# A nanobody interface with a PBP domain-containing protein

The target is a PBP domain-containing protein from Gammaproteobacteria.

Target sequence: MTAVCFLLIPGVVWSTENFIVNSNVSQEISSSELRSIFSMRRRTWQDGSAIHVFVLPDQHPVHKSFCKNALGIFSHRLRKTWNRLVFTGTGQAPIEVDSIEEMRSRVMNTPGAIGYAPLQTKDQKNEE

Starting nanobody, numbered sequentially along the chain: QVQLQESGGGLVQAGGSLRLSCAASGRTDIIAIMGWFRQAPGKEREFVAAVFWDDGDTYNADSVKGRFTISRDNAKNTVSLQMNSLKPEDTAVYYCAALVEDSIRGQYAIYWGQGTQVTVSS

The predicted pose of the binder on its target:
């Protein structure tokens, strides 16, 4: 079952998707939707509620990995997209967090939030 | 900090050309975008053109596409706006602006010049 769902993280080698969402977010998210959301071009969920996007700093290894593997773009190109929106007054940049721990906390505590984190070891066989 | 100084404004007849320049000084290593906005009397300030500092890519507002060309002189930390085929509706105060990166948390801020008047007579 877990090997079929791209929203599941079945293991480090297998899964390339590691976005996380607030528990209020129930819609499925395609790869193209994920790209639109993190590019700040999609601003609402299907139910009309606001999307709150959280990111790590541009140089953070997890950010670079997420951009490449999940979004299919380089982190510096994503930054240029955000900078254009901000400069021209046509949009906003995501909210930056300093750490993976802050990412998880902010996403879990903000309705409508989306972010990302490294693949967790819970798909690895814990010998506990 | 970044300081911006515009020059090159003035009076020009319709159909004519004018070249604006903006020199950046201070922490120019943190510039991400430089560009131009304009504000006509009684109107909101509007975007005109921009250049990305890293690779020189440019972007123009639709209203000036094909008539205005923005360029960057890397050696002088200067952007220029070549304005051709000017129309009376291009009359405005033109502001140089720079989007700069705050090295803390990746925050970005816009710095503004004082503005230079461009008047296009019919």
């Amino acid at each position: 079952m877990t090997a079929v769902c791209f929203l599941l993280i079945p293991g480090v080698v297998w899964s390339t998707e590691n976005f996380i969402v607030n528990s209020n977010v129930s819609q499925e998210i395609s790869s193209s939707e994920l790209r639109s959301i993190f590019s700040m071009r999609r601003r609402t969920w299907q139910d009309g509620s606001a999307i709150h996007v959280f990111v790590l700093p541009d140089q953070h290894p997890v950010h670079k990995s997420f951009c490449k593997n999940a979004l299919g773009i380089f982190s510096h190109r994503l930054r240029k997209t955000w900078n254009r929106l901000v400069f021209t007054g046509t949009g906003q940049a995501p909210i930056e967090v300093d750490s993976i721990e802050e990412m998880r906390s902010r996403v879990m505590n903000t309705p409508g939030a989306i972010g990302y984190a490294p693949l967790q070891t819970k798909d690895q066989k814990n010998e506990e | 900090q970044v300081q911006l100084q515009e020059s090159g404004g003035g009076l020009v007849q319709a159909g004519g050309s004018l070249r604006l320049s903006c020199a950046a000084s201070g922490r120019t290593d943190i510039i991400a975008i430089m560009g131009w906005f304009r504000q006509a009397p009684g109107k909101e300030r509007e975007f005109v053109a921009a250049v990305f500092w890293d690779d020189g890519d440019t972007y123009n507002a639709d209203s000036v596409k094909g008539r205005f060309t923005i360029s960057r002189d890397n050696a002088k930390n200067t952007v220029s706006l070549q304005m051709n085929s000017l129309k009376p509706e291009d009359t405005a105060v033109y502001y140089c602006a720079a989007l700069v990166e705050d090295s803390i948390r990746g925050q970005y801020a816009i710095y503004w010049g004082q503005g230079t008047q461009v008047t296009v007579s019919s």

Every structure and effect described here comes from computer prediction, and none has been measured.

## CDR1 and CDR2

Binder Gly35, in CDR1, only grazes target Phe87. What happens when Gly35Tyr puts a ring there?

Prediction: Computed binding goes down sharply, and the starting design remains the parent. The nanobody has no reliable placement on the target. Phe87 is already surrounded by binder side chains, including Ile33, Phe37, Phe47 and Ala50, so there is probably no room for tyrosine.

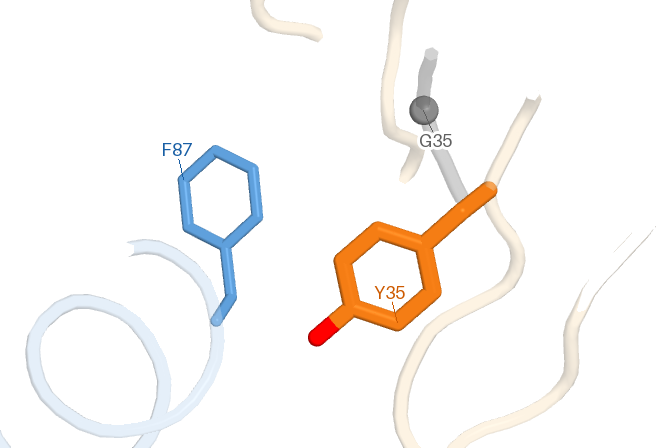
Gly35Tyr beside target Phe87, with the old side chain gray, the new one orange and target residues blue, as in all close-ups. The close-ups each come from a single predicted structure, whose polar contacts are dashed; the text follows the consensus of the predictions, so the two can differ.

Binder Asp55, in CDR2, forms a salt bridge with target Lys80. How does Asp55Asn, similar in shape but uncharged, compare?

Prediction: The mutation is predicted to weaken binding and is dropped. Asn55 reaches Lys80 with a hydrogen bond, which likely cannot replace the attraction between opposite charges. In CDR3, new hydrogen bonds appear, but binder Tyr108 loses its packing on target Arg79 and Asn83.

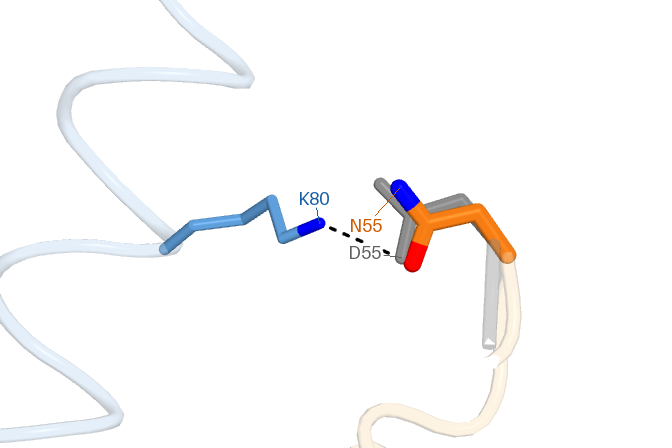
Asp55Asn with target Lys80.

Binder Ile33 lies against target Asn83 and Phe87. Does moving its branch point, with Ile33Leu, matter?

Prediction: The swap is predicted to be tolerated, without a gain, so Ile33 stays. Leucine touches the same residues, suggesting that either hydrophobic shape fits.

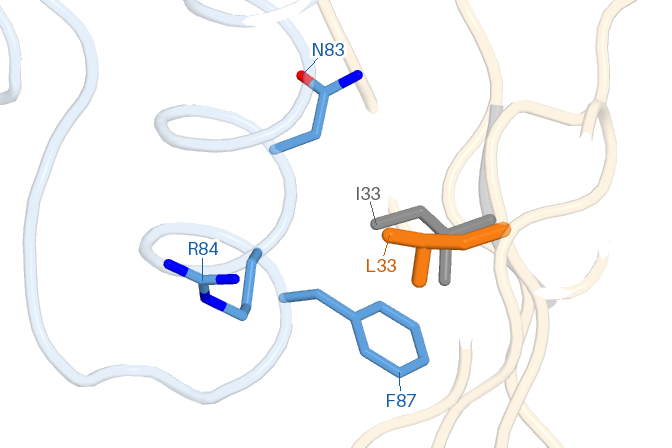
Ile33Leu with target Asn83, Arg84 and Phe87.

## The surroundings of target Phe87

In CDR3, binder Ala97 touches target Phe87, Leu99 touches Asn83 and Phe87, and Gly106 brushes Arg79 and Glu96. What does Ala97Leu+Leu99Val+Gly106Leu do?

Prediction: This candidate is predicted to be severely damaging and is set aside. It yields no trustworthy complex. Enlarging Ala97 could crowd Phe87, and shortening Leu99 could uncover it, but the three mutations cannot be judged separately.

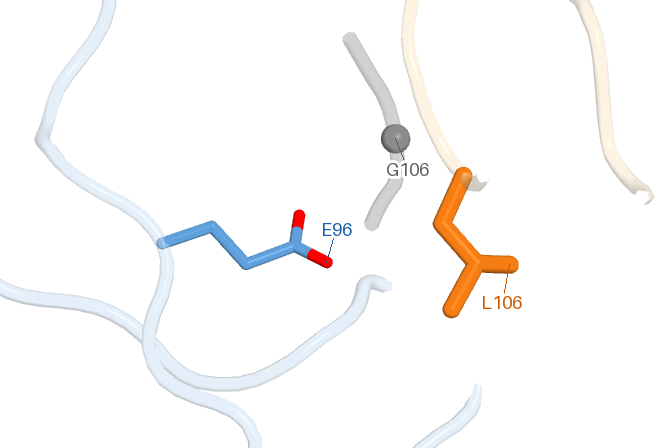
Gly106Leu near target Glu96, with the candidate overlaid on the parent's pose.

Binder Gly35 still sits at the very edge of contact with target Phe87. What about an aliphatic side chain, Gly35Leu?

Prediction: Computed binding falls steeply, again without a dependable pose, and glycine is kept. Leucine and tyrosine fare alike, which points to bulk as the problem. The absence of a side chain may be what leaves space for Phe87.

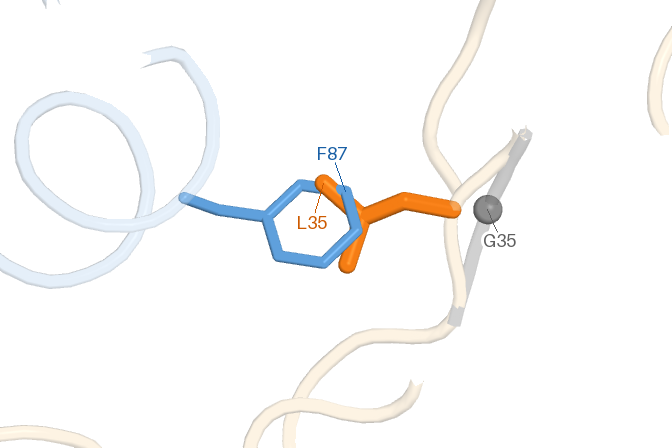
Gly35Leu beside target Phe87, with the candidate overlaid on the parent's pose.

Binder Leu99 rests on target Asn83 and Phe87, Gly106 skims Arg79 and Glu96, and Tyr108 rests on Arg79 and Asn83. How does Leu99Gln+Gly106Leu+Tyr108Arg fare?

Prediction: The combination is predicted to diminish binding, so the parent stands. Gln99 keeps leucine's partners, Leu106 only grazes target Gln59, and Arg108 lies against the similarly charged Arg79. The nanobody shifts, and binder Asp55 trades target Lys80 for Arg84. Charge repulsion and a polar group beside Phe87 are both plausible costs.

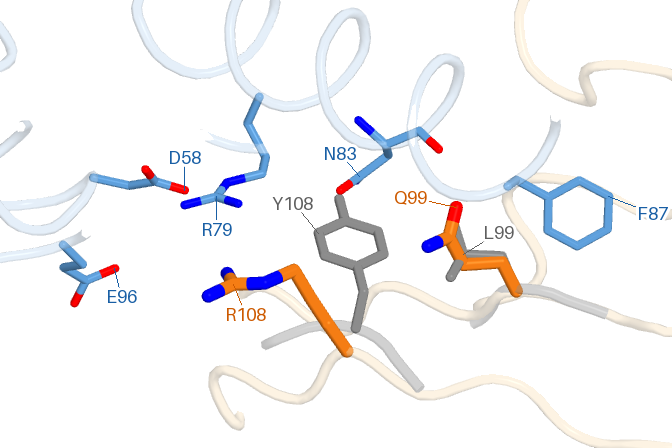
Tyr108Arg and Leu99Gln with target Asp58, Arg79, Asn83, Phe87 and Glu96, the parent overlaid on the new pose.

## CDR2 and CDR3 along the target's helical face

Binder Tyr59 hydrogen-bonds to target Arg84 and packs against both Arg84 and Thr88. Gly106 has only glancing contact with target Arg79 and Glu96, while Tyr108 covers Arg79 and Asn83. What follows from Tyr59Trp+Gly106Ser+Tyr108Leu?

Prediction: This candidate is predicted to strengthen binding and becomes the parent. Trp59 gives up the hydrogen bond but keeps the packing, Ser106 hydrogen-bonds to target Glu96, and Leu108 settles on target Val86. Binder Glu101 also gains a hydrogen bond to target Asn83. A hydroxyl beside a carboxylate and a leucine beside a valine are both sensible matches, though no single mutation can take the credit.

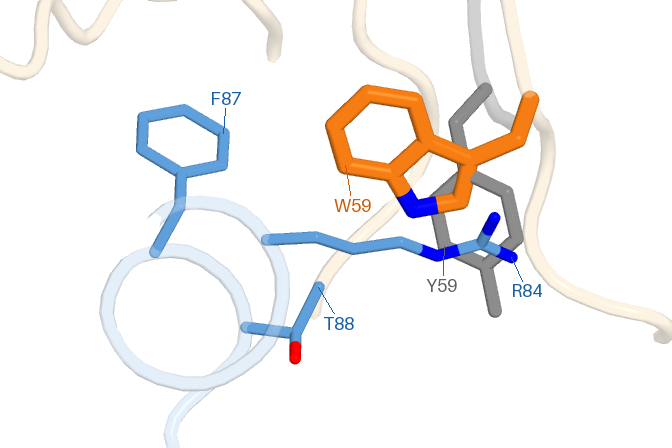
Tyr59Trp with target Arg84, Phe87 and Thr88.

Binder Ala50 offers just a methyl group to target Phe87. What comes of lengthening it with Ala50Met?

Prediction: Computed binding is essentially unchanged, and alanine stays. Met50 touches target Arg84 as well as Phe87, but binder Trp59 loses target Thr88. The flexible chain apparently fits, with the gain and loss perhaps cancelling.

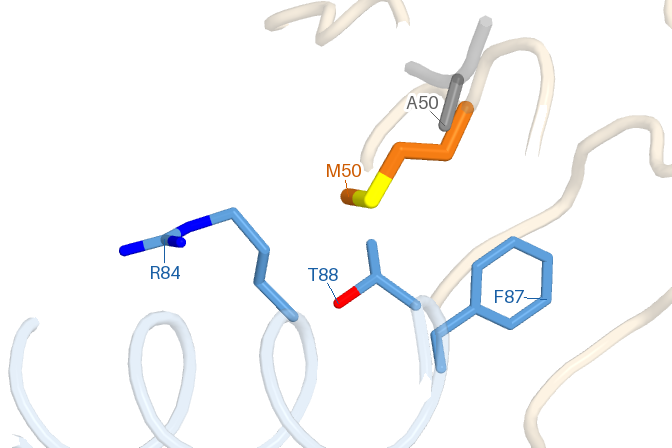
Ala50Met with target Arg84, Phe87 and Thr88.

The ring of binder Phe52 lies against target Lys80. How does Phe52Ile affect the interface?

Prediction: Computed binding goes down, so Phe52 is retained. Ile52 touches both Lys80 and Arg84, and binder Ile33 now reaches Arg84 too, so lost contacts do not explain the result. A broad, nonpolar ring may suit lysine's long chain and positive tip better than a branched group does.

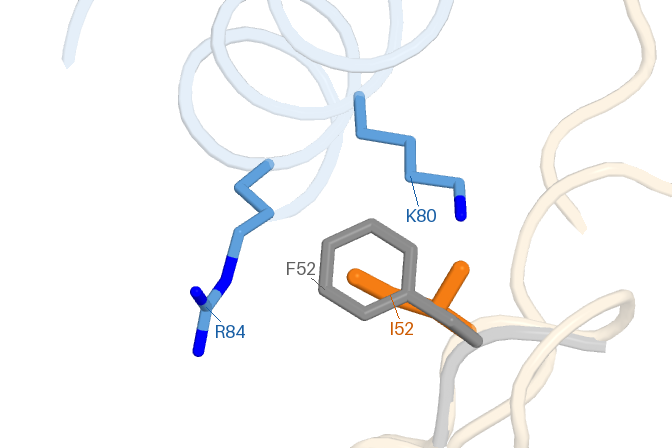
Phe52Ile with target Lys80 and Arg84.

Binder Phe52 packs on target Lys80, Asp54 forms a salt bridge with that lysine, and Leu99 meets target Asn83 and Phe87. Where does Phe52His+Asp54Ala+Leu99Tyr lead?

Prediction: Together these mutations are predicted to weaken binding greatly, and none is kept. His52 still touches Lys80, while Ala54 has no lasting contact and binder Asp57 picks up a salt bridge to the lysine. Tyr99 adds target Val86 to leucine's partners, but binder Glu101 loses its hydrogen bond to Asn83. The smaller, more polar ring at 52 or the extra bulk at 99 might contribute, though the contacts alone do not account for so large a drop.

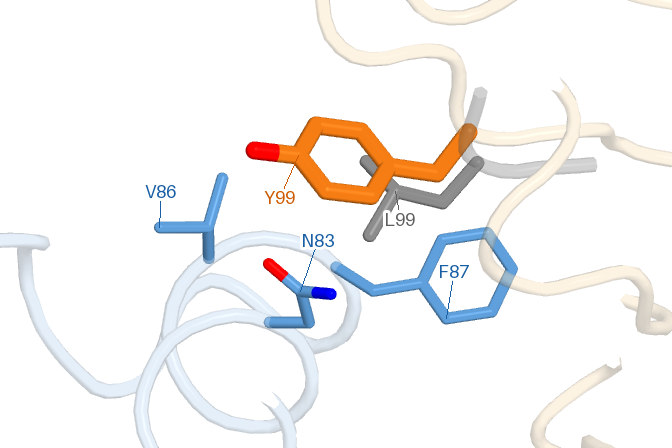
Leu99Tyr with target Asn83, Val86 and Phe87.

## Charged residues in the loops

Binder Glu101 leans on target Arg79, hydrogen-bonds to Asn83 and sits near the negatively charged Asp58. What is the effect of Glu101Gln?

Prediction: The mutation is predicted to boost binding, and this candidate is the new parent. Gln101 keeps the contacts with Arg79 and Asn83 and adds a hydrogen bond to Asp58. The likely reason is that an amide can donate a hydrogen bond where a carboxylate was repelled. Compare Asp55Asn, a similar change made opposite a positive charge.

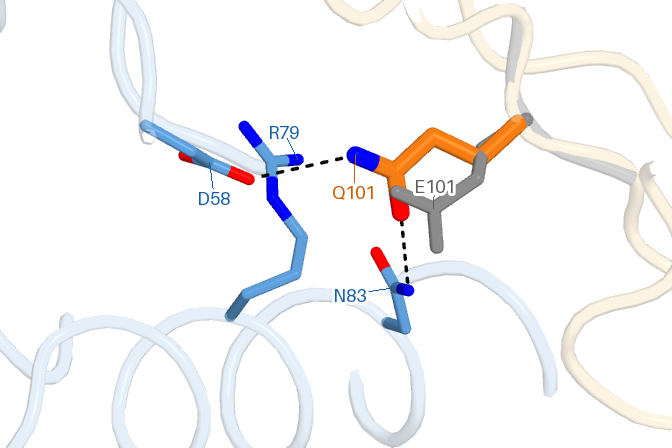
Glu101Gln with target Asp58, Arg79 and Asn83.

Binder Asp54 pairs with target Lys80 through a salt bridge. What does Asp54Tyr change?

Prediction: The mutation is predicted to be tolerated but brings no advantage, so it is not adopted. Tyr54 makes no persistent target contact. Binder Asp57 forms a salt bridge with Lys80, and Trp59 reaches target Phe87. A neighboring aspartate can apparently stand in for Asp54.

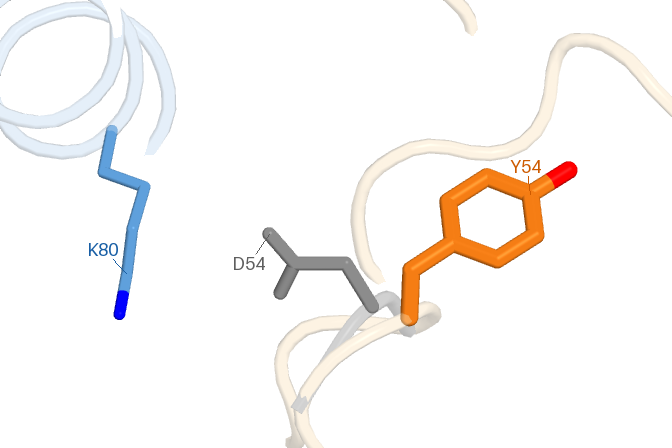
Asp54Tyr with target Lys80.

Binder Asp102, in CDR3, has no steady contact with the target. Does Asp102His make a difference?

Prediction: Computed binding goes up, and His102 is carried into the parent. The contacts do not explain why. Histidine has no steady partner either, binder Asp54 loses its salt bridge to target Lys80, and binder Arg105 comes near the positive target Arg106. An indirect effect on loop shape or overall charge is possible.

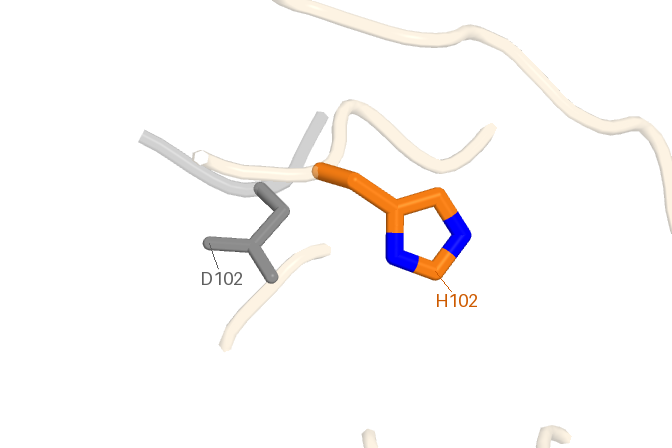
Asp102His, with no target residue close enough to be drawn.

## The hydrophobic center and its polar border

Binder Gly35 just brushes target Phe87. Gln101 hydrogen-bonds to target Asp58 and Asn83 while leaning on Arg79, and Ser106 hydrogen-bonds to Arg79 and Glu96. How does Gly35Gln+Gln101Val+Ser106Thr turn out?

Prediction: The trio is predicted to diminish binding drastically and is discarded. No credible pose emerges. Crowding at position 35 would fit the tyrosine and leucine results, but valine also cannot make glutamine's side-chain hydrogen bonds, and threonine's effect is unknown.

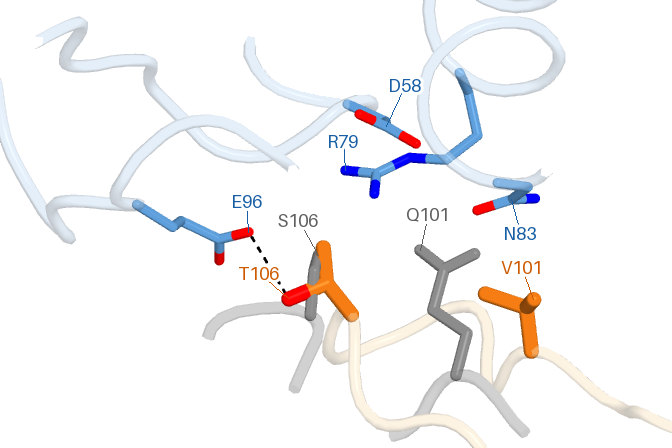
Ser106Thr and Gln101Val with target Asp58, Arg79, Asn83 and Glu96.

Binder Ile33 contacts target Asn83 and Phe87, Phe52 rests on Lys80, and Asp54 now only grazes that lysine. What results from Ile33Val+Phe52Leu+Asp54Tyr?

Prediction: This candidate is predicted to be damaging, leaving the parent in place. Val33 keeps Phe87 but loses Asn83, as does binder Gln101's hydrogen bond. Leu52 still touches Lys80, and Tyr54 finds no steady partner. Since Asp54Tyr alone was neutral in an earlier parent, the shorter chain at 33 and the missing ring at 52 are the likelier causes.

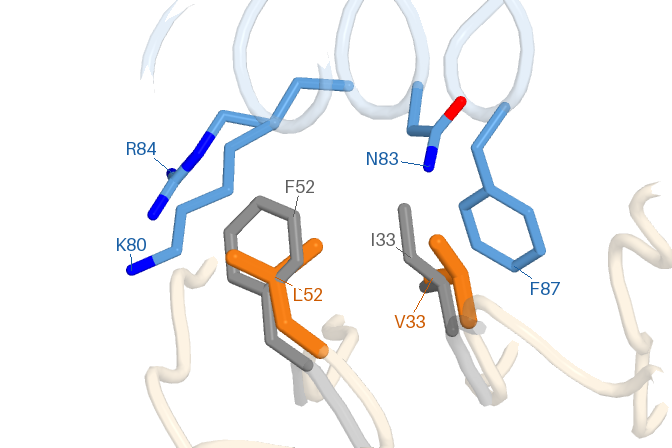
Ile33Val and Phe52Leu with target Lys80, Asn83, Arg84 and Phe87.

Binder Leu108 nestles against target Val86. What does the larger Leu108Phe do?

Prediction: Computed binding goes down, and leucine stays. Phe108 keeps Val86 and also reaches target Ala93, so the contacts give no clear reason. The rigid ring may fit this spot less comfortably than leucine.

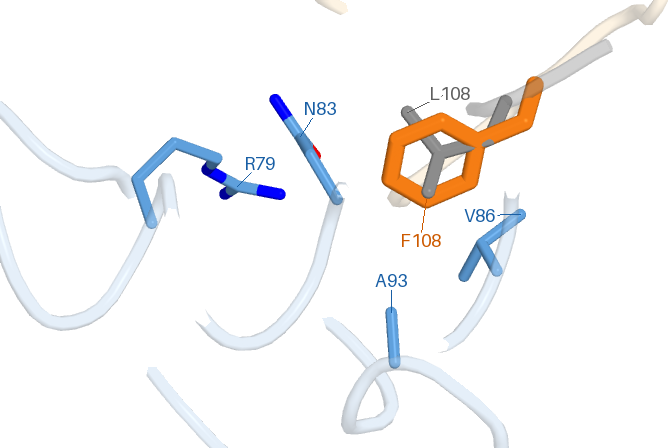
Leu108Phe with target Arg79, Asn83, Val86 and Ala93.

## What the target wants from a binder

The best design carries Tyr59Trp+Glu101Gln+Asp102His+Gly106Ser+Tyr108Leu. It is predicted to bind far more strongly than the starting nanobody, with a confidently modelled interface.

Final sequence: QVQLQESGGGLVQAGGSLRLSCAASGRTDIIAIMGWFRQAPGKEREFVAAVFWDDGDTWNADSVKGRFTISRDNAKNTVSLQMNSLKPEDTAVYYCAALVQHSIRSQLAIYWGQGTQVTVSS

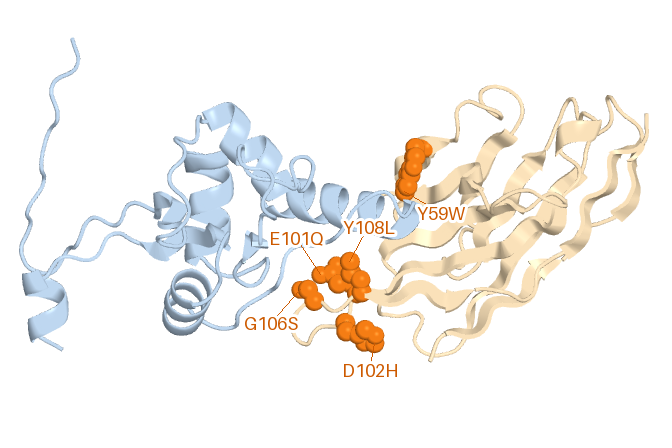
The final complex, with the target pale blue, the binder pale orange and the side chains that differ from the start as orange spheres.

The predictions favor a hydrophobic enclosure for target Phe87, built from binder Ile33, Phe37, Phe47, Ala50, Trp59, Ala97 and Leu99, with glycine at 35. Leucine is tolerated at 33 and methionine at 50. Beside this center, leucine is preferred to phenylalanine at 108, against target Val86.

At the border, they favor matching each target charge. Target Lys80 is best served by phenylalanine at binder position 52 and a negative charge at 55, while Asp54 appears replaceable. Target Asp58 and Asn83 suit a neutral amide at 101. Binder Ser106 offers a small hydroxyl-bearing side chain to target Arg79 and Glu96, and binder Arg105, never varied, pairs with target Asp98 and Glu102. Histidine is favored at binder position 102 for reasons that remain unclear.

The predictions argue most strongly against a bulky side chain at binder position 35. They also disfavor a negative charge facing target Asp58, neutralizing binder Asp55 and, more tentatively, a positive charge beside target Arg79. Extra contacts are no guarantee of better computed binding, as Ile52 and Phe108 show.